# A minibinder for a lysine-rich, partly aromatic nuclease surface

How do you hold on to a surface that is both charged and greasy? This site mixes flexible, positively charged lysines, which are comfortable in water, with aromatic rings and a leucine, which tend to avoid it. A binder has to accommodate both.

The target is a Phage-Barnase-EndoU-ColicinE5/D-RelE like nuclease 3 domain-containing protein from Gammaproteobacteria, possibly just one domain of it.

Target sequence: MNVLLPGDVSHQVLNNKKTKNARVTNSKGTTSFGQIPKLNSQFPEAEVILKLGDPGFYDLKVKQLKGAFGLRHIWDKHRSEINAQDASDVVKFIENVIRGGAEVLIEYGKDPNKPIILESSSGMVIVELKRPQGEDPYYSIVTAYDRKSHPGTLMGTL

Starting binder, a helical miniprotein of 74 residues: MSRRERRERALEDYAGYDQYLEVAVEVAGLPPRAAGALEDYLLSLPEEEFDRRMDILIEIYDRYLERLERRRRQ

This is the structural model for those sequences.
Amino acid sequence: MNVLLPGDVSHQVLNNKKTKNARVTNSKGTTSFGQIPKLNSQFPEAEVILKLGDPGFYDLKVKQLKGAFGLRHIWDKHRSEINAQDASDVVKFIENVIRGGAEVLIEYGKDPNKPIILESSSGMVIVELKRPQGEDPYYSIVTAYDRKSHPGTLMGTL
Amino acid sequence: MSRRERRERALEDYAGYDQYLEVAVEVAGLPPRAAGALEDYLLSLPEEEFDRRMDILIEIYDRYLERLERRRRQ
């Protein structure tokens, strides 16, 4: 598994589509951005992880963006919204959103592994529960943006 | 690495892999069944060359999207 510091993620790396499962560290050089507590039987206590990800592709058959997640997606779709000039700025934005006290919301009626929202005054971070074979579960960051309101049920705080 | 394993890796690496092939043959004026031959050729390439060719296919796909967007505005 490849682990990258935000400062080592150049614009060339951001525009590449390879190594999407590589992890990008927080500003302190560690991989966890925080820990979501156990919310219920379906959403365990686990770490929040940022992956390099993929900007996705627009699927012409269903007219939807598909496969977008992680640092590359946030950079591609939200960099101006969060005023990010590089990967380090994206990492800092995520850290600011999920700093201690961020609310954890569940949006029911969606995929049971995707509906977790981390919300604070700084913005939102959406995560997806991952349950890899032979490894502990973790929450993978899907996207982040500065929008404030999201429908959902408050389940806890970080 | 078998052809199946190489295709599985391509699908993992490139989210729009199948659609990139489809649009490439359409833009080239070829029938849809030519996508299989294009895939066979690509999967025969060394990984580094495969990735360079995929960058070209992605560019073709993006241009195709831009043309469709312009038609919708007209």

Every structure and binding effect here is predicted by computer, with nothing measured at the bench. Each variant is built from the best design so far, the reference, and compared with it. We begin with a binder that has no reliable predicted position on the target.

## The binder's fourth helix and first loop

The first variant has glutamates in place of Asp51 and Leu65, and lysine in place of Leu68. It comes out behind in the prediction. Two hydrophobic side chains become charged, but neither design docks convincingly, so we have no contacts to explain the difference.

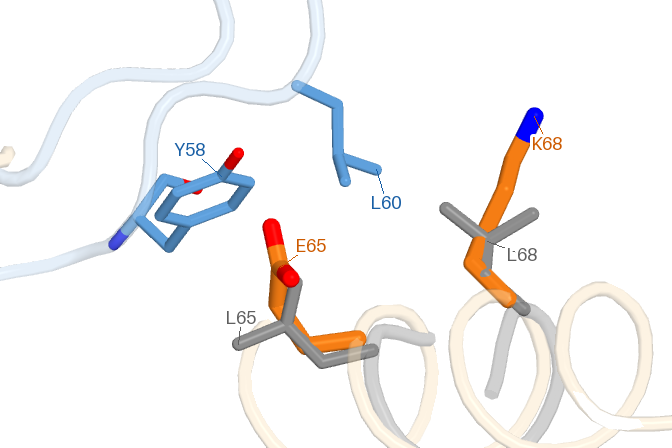
Glu65 and Lys68 with the target's Tyr58 and Leu60; in close-ups, old side chains are gray, new ones orange and target residues blue. Here and below, any dashes link polar atoms that lie close in one sampled model; the text goes by what most predictions agree on, which may be fewer bonds.

Next come glutamate in place of Tyr20, asparagine in place of Ile58 and tyrosine in place of Leu65. The modelled interaction gets weaker. Again no dependable pose reveals why, and the starting design remains the reference.

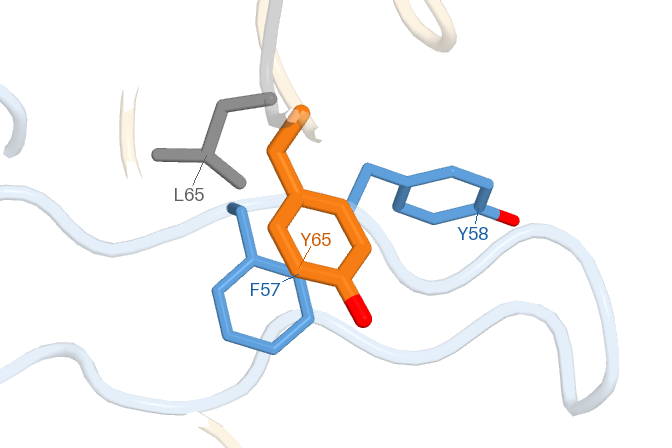
Tyrosine in place of Leu65, with the target's Phe57 and Tyr58.

Now take tyrosine in place of Ala15 and tryptophan in place of Arg72. This variant comes out ahead in the prediction and becomes the reference. A definite pose appears: Tyr15, in a binder loop, lies against the target's Lys20, Asp54, Gly67 and Phe69, while Trp72, on the fourth helix, meets the target's Lys63. Broad rings can cover both other rings and the hydrocarbon stems of lysines, which plausibly helps, though we cannot divide the credit.

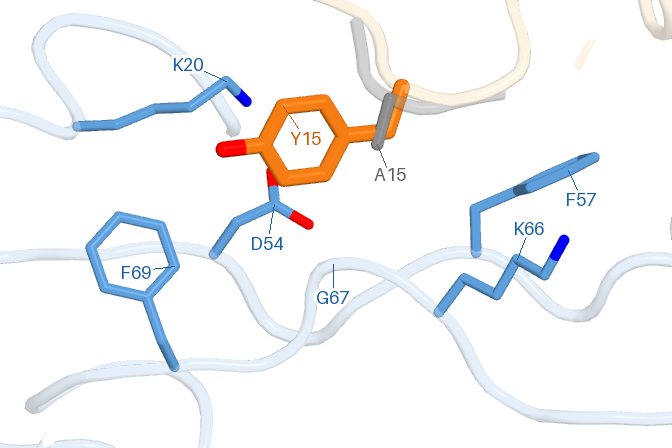
Tyrosine in place of Ala15, with the target's Lys20, Asp54, Phe57, Lys66, Gly67 and Phe69.

## Facing the target's lysine loop

With tyrosine in place of Glu47, on the fourth helix, the modelled interaction weakens. Glu47 forms a salt bridge with the target's Lys18, and the variant has no reliable pose. A neutral ring cannot supply that charge pairing, which is the likely cost.

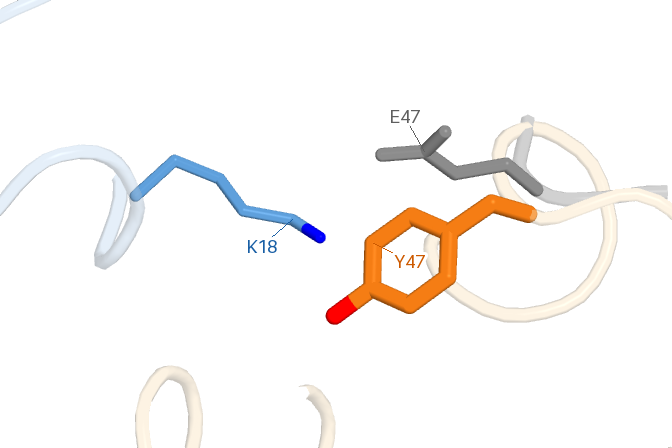
Tyrosine in place of Glu47, with the target's Lys18.

What about tyrosine in place of Asp13, with methionines in place of Tyr14 and Tyr64? The prediction puts this far behind, and the docking becomes uncertain. In the reference, Asp13 packs against the target's Lys18, forms a salt bridge with it, and uses its backbone to hydrogen-bond to Lys20. Tyr14 rests on the target's Lys17, and Tyr64 on its Leu60. Losing the charge or either ring could be responsible.

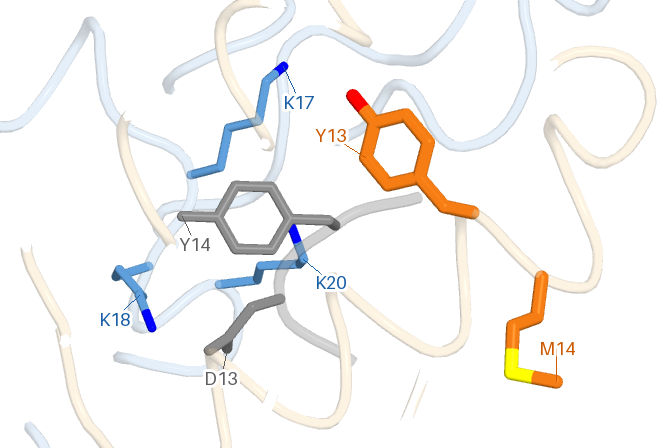
Tyr13 and Met14 of the variant, with the target's Lys17, Lys18 and Lys20.

Lysine in place of Glu12, glutamate in place of Tyr14 and phenylalanine in place of Tyr20 make the modelled interaction much weaker. The reference's Glu12 only grazes the target's Lys20 and Asn21, while Tyr14 and Tyr20 lie against the target's Lys17 and Phe57, respectively. You might expect an acid to suit Lys17, yet this combination finds no trustworthy pose.

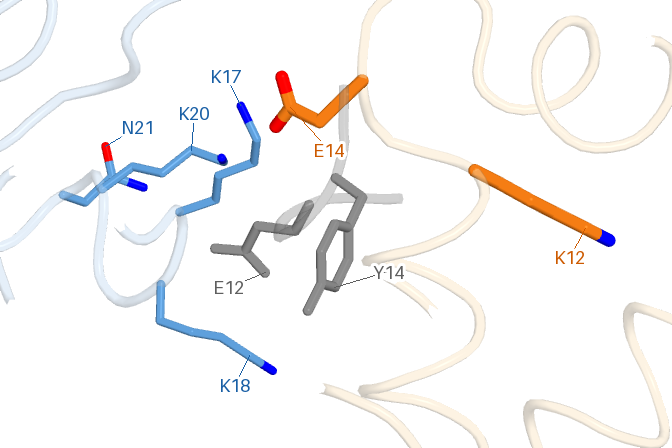
Glu14 and Lys12 of the variant, with the target's Lys17, Lys18, Lys20 and Asn21.

Tryptophan in place of Glu12, on its own, falls far behind in the prediction. The pose is no longer dependable, a loss that the glutamate's faint contacts do not explain. Perhaps this edge of the first helix cannot accommodate so bulky a ring.

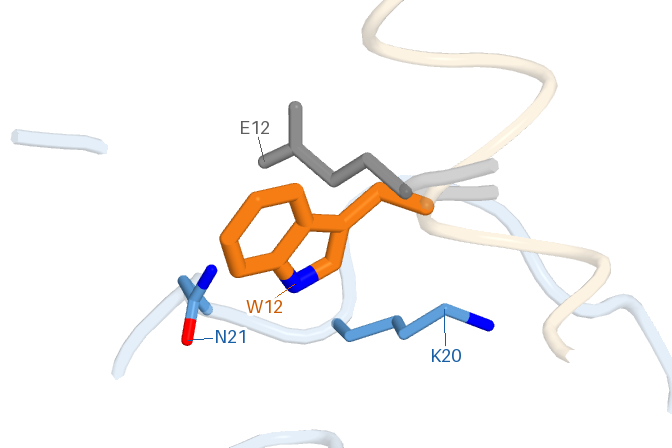
Tryptophan in place of Glu12, with the target's Lys20 and Asn21.

## Along the binder's fourth helix

Put methionine in place of Leu65, and the modelled interaction gets much weaker. Leu65 nestles against the target's Tyr58 and Leu60, whereas the variant fails to dock convincingly. Both side chains are hydrophobic, so shape may be the issue: methionine is longer, unbranched and more flexible.

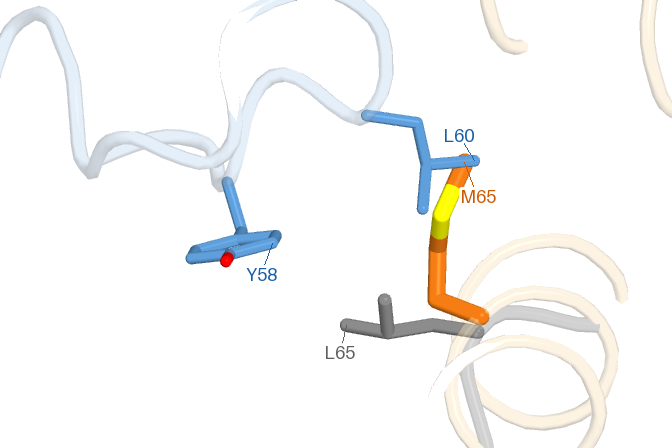
Methionine in place of Leu65, with the target's Tyr58 and Leu60.

Glutamate in place of Asp51, this time alone, comes out behind in the prediction. Asp51 also forms a salt bridge with the target's Lys18. The substitution keeps the charge and adds just one methylene group, yet the pose becomes uncertain, suggesting that the acid's reach matters.

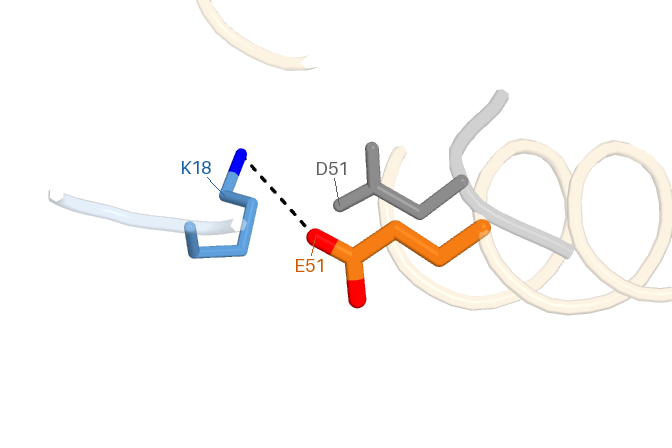
Glutamate in place of Asp51, with the target's Lys18.

The next variant has serine in place of Glu12, phenylalanine in place of Tyr15, leucine in place of Tyr64 and glutamate in place of Leu68. Its modelled interaction is far weaker, with no settled pose. Tyr15 loses its hydroxyl, and Tyr64 and Leu68, which both touch the target's Leu60, change together. We cannot single out a cause.

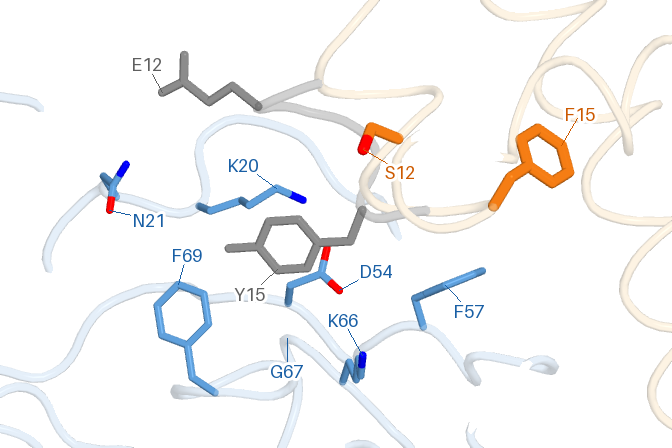
Phe15 and Ser12 of the variant, with target residues including Lys20, Asn21, Asp54 and Phe69.

Phenylalanine in place of Leu68 comes out ahead in the prediction, giving us a new reference. Curiously, the leucine touches the target's Leu60, while the phenylalanine keeps no consistent contact with the target. The contacts do not account for this gain.

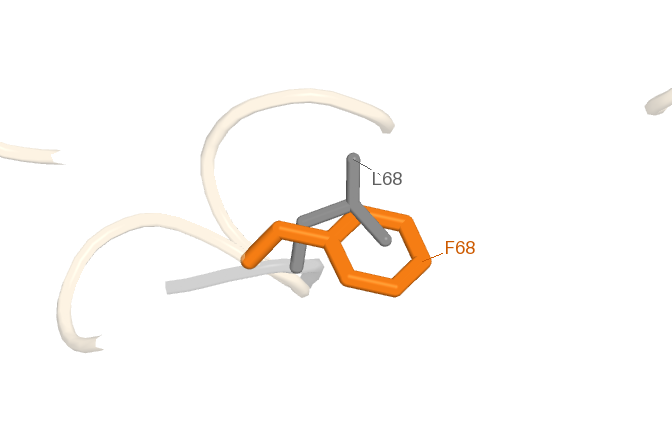
Phenylalanine in place of Leu68, with no target residue near enough to draw.

## The binder's second helix and the loop before it

With leucine in place of Gln19, the modelled interaction gets weaker. The glutamine lies against the target's Phe57 and Lys61 and hydrogen-bonds to its Asp59. Leucine keeps Phe57 and trades Lys61 for Leu60, but its side chain cannot hydrogen-bond. The binder's Glu47 also loses its salt bridge to Lys18. The new hydrophobic contact apparently fails to repay these polar losses.

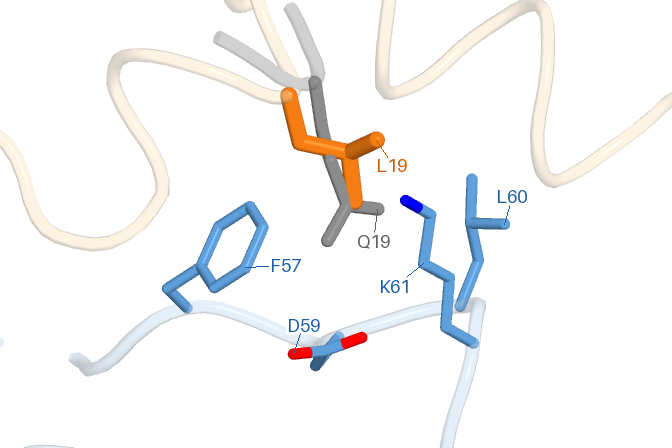
Leucine in place of Gln19, with the target's Phe57, Asp59, Leu60 and Lys61.

Valine in place of Tyr15 and asparagine in place of Tyr64 leave the variant behind in the prediction, without a reliable pose. In the reference, Tyr15 covers the target's Lys20, Asp54 and Gly67, and Tyr64 meets its Leu60. Smaller side chains probably leave those surfaces less well covered.

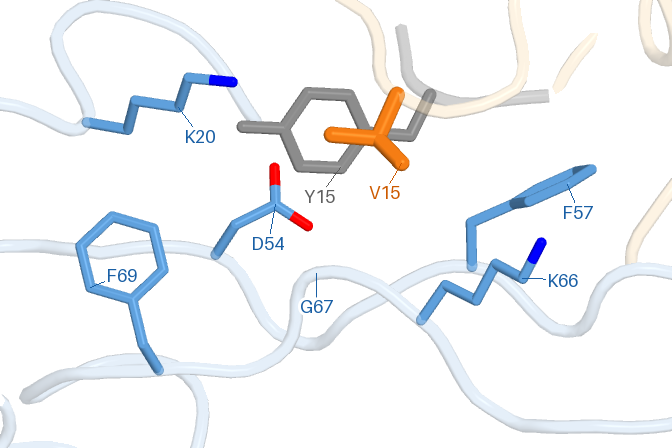
Valine in place of Tyr15, with target residues including Lys20, Asp54 and Gly67.

Consider isoleucine in place of Tyr14, phenylalanine in place of Tyr15 and glutamine in place of Trp72. The modelled interaction weakens sharply, and the docking is uncertain. Gone are the ring against the target's Lys17, the hydroxyl of Tyr15, and the tryptophan that in this reference rests on the target's Tyr58. Any of these could matter.

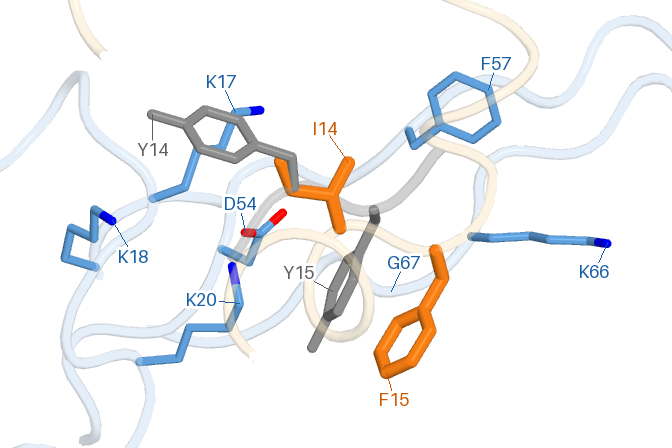
Phe15 and Ile14 of the variant, with target residues including Lys17, Lys20, Asp54 and Gly67.

Glutamine in place of Tyr15, tyrosine in place of Glu22 and methionine in place of Leu65 come out far behind in the prediction. No convincing pose remains. The variant gives up the Tyr15 ring and Glu22's salt bridge to the target's Lys61, but Met65 has already fared badly alone, so we learn little about the other substitutions.

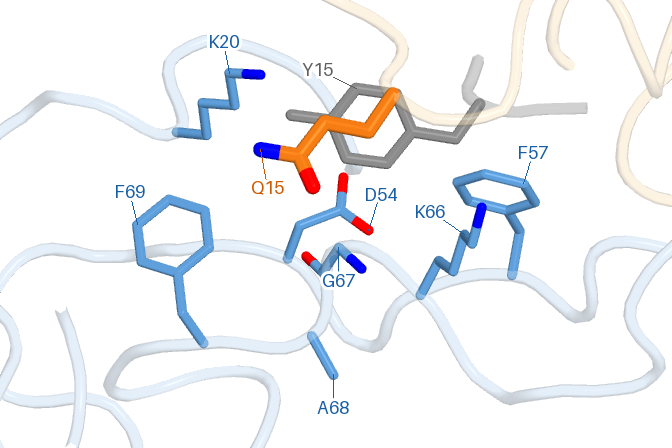
Glutamine in place of Tyr15, with target residues including Lys20, Asp54, Gly67 and Phe69.

## From the target's Tyr58 strand to its Lys18

Now we have lysine in place of Leu11, valine in place of Leu65 and leucine in place of Glu69. The modelled interaction gets much stronger, and this becomes the reference. Position 11 makes no steady target contact either way. Val65 keeps the contacts with the target's Tyr58 and Leu60, and Leu69 reaches Tyr58, where the glutamate had no lasting partner.

Other binder residues adjust: Tyr15 takes up contact with the target's Phe57 as Gln19 and Tyr20 release it, Gln19 hydrogen-bonds to the backbone of Leu60, and Phe68 now touches Leu60. A fuller hydrophobic surface against Tyr58 is a reasonable explanation, though no substitution is tested alone.

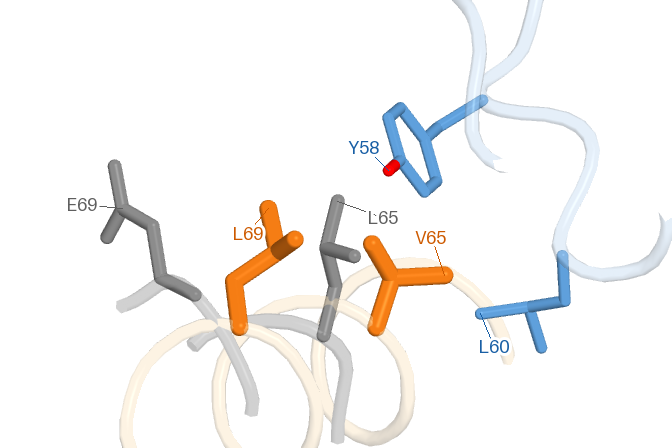
Val65 and Leu69 of the variant, with the target's Tyr58 and Leu60.

Next, take lysine in place of Glu12, arginine in place of Glu22, histidine in place of Tyr61 and methionine in place of Phe68. The variant comes out ahead in the prediction and takes over as the reference. Yet the substituted positions mostly lose contacts. Lys12 skims the target's Lys20 as before, Arg22 gives up the salt bridge to Lys61, and Met68 leaves Leu60. His61 merely brushes the target's Tyr58, whereas the binder's Tyr61 lay against Phe57 and Leu60 and hydrogen-bonded to the Tyr58 backbone.

The binder's Gln19 now makes those same contacts, dropping its bond to the target's Asp59. The smaller histidine may make room for it, but that is an inference from a combined change.

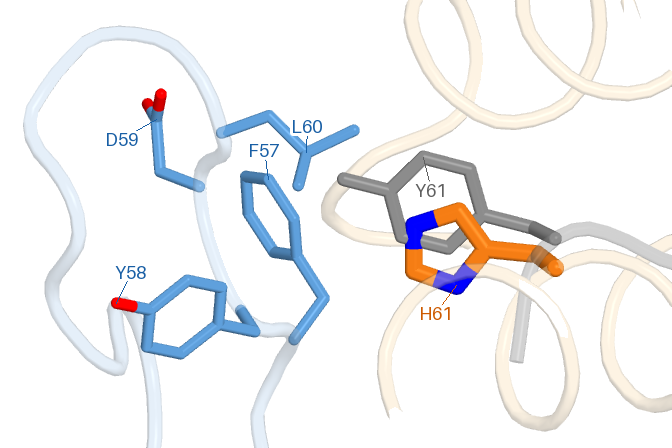
Histidine in place of Tyr61, with the target's Phe57, Tyr58, Asp59 and Leu60.

With glutamate in place of Asp13 and histidine in place of Asp51, the modelled interaction gets weaker. Glu13 keeps the backbone hydrogen bond to the target's Lys20 but loses both packing and charge pairing with Lys18. His51 touches Lys18 without a salt bridge, and the binder's Glu47 loses its bridge too. Leaving this lysine without acidic partners is the likely cost.

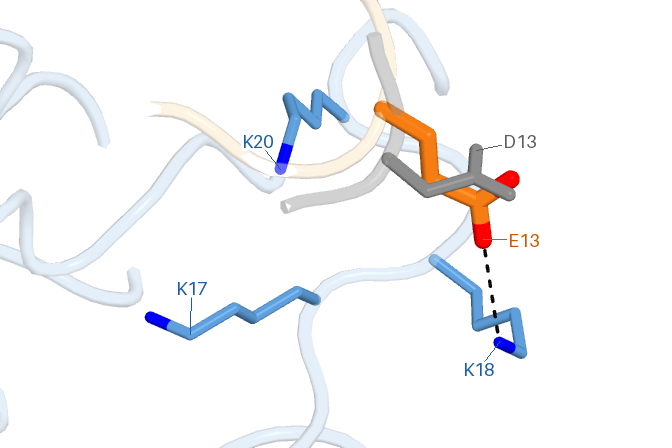
Glutamate in place of Asp13, with the target's Lys17, Lys18 and Lys20.

## The interface as a whole

The best design is the variant that introduces Lys12, Arg22, His61 and Met68, carrying forward Lys11, Tyr15, Val65, Leu69 and Trp72. It comes out far ahead of the start in the prediction, and its interface is modelled with confidence.

Final binder: MSRRERRERAKKDYYGYDQYLRVAVEVAGLPPRAAGALEDYLLSLPEEEFDRRMDILIEIHDRYVERMLRRWRQ

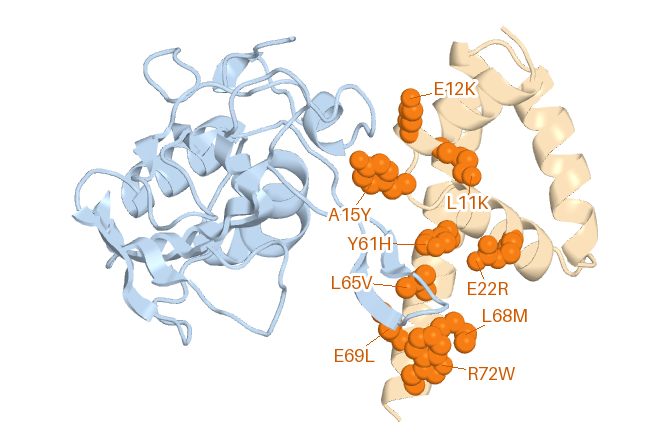
The final complex, with the target pale blue, the binder pale orange and side chains that differ from the start as orange spheres.

So what does this target want? At its Lys18, the predictions favor acids: aspartates at binder positions 13 and 51, and glutamate at 47. Nearby, they favor designs with Tyr14 and Ile58 against the target's Lys17, and Tyr15 across its Lys20, Asp54, Phe57 and Gly67, although these positions are never changed alone.

Around the target's Phe57, Tyr58 and Leu60, the favored surface is hydrophobic, formed by the binder's Tyr20, Tyr64, compact Val65, Leu69 and Trp72, which also meets the target's Lys63. In its midst, binder position 19 suits glutamine, which can pack and also hydrogen-bond to the target's backbone.

The predictions argue against removing or lengthening the acids around Lys18, and against tryptophan at binder position 12, leucine at 19 or methionine at 65. They favor charge matched to charge and hydrophobic surface to hydrophobic surface, with side chains of the right reach and shape.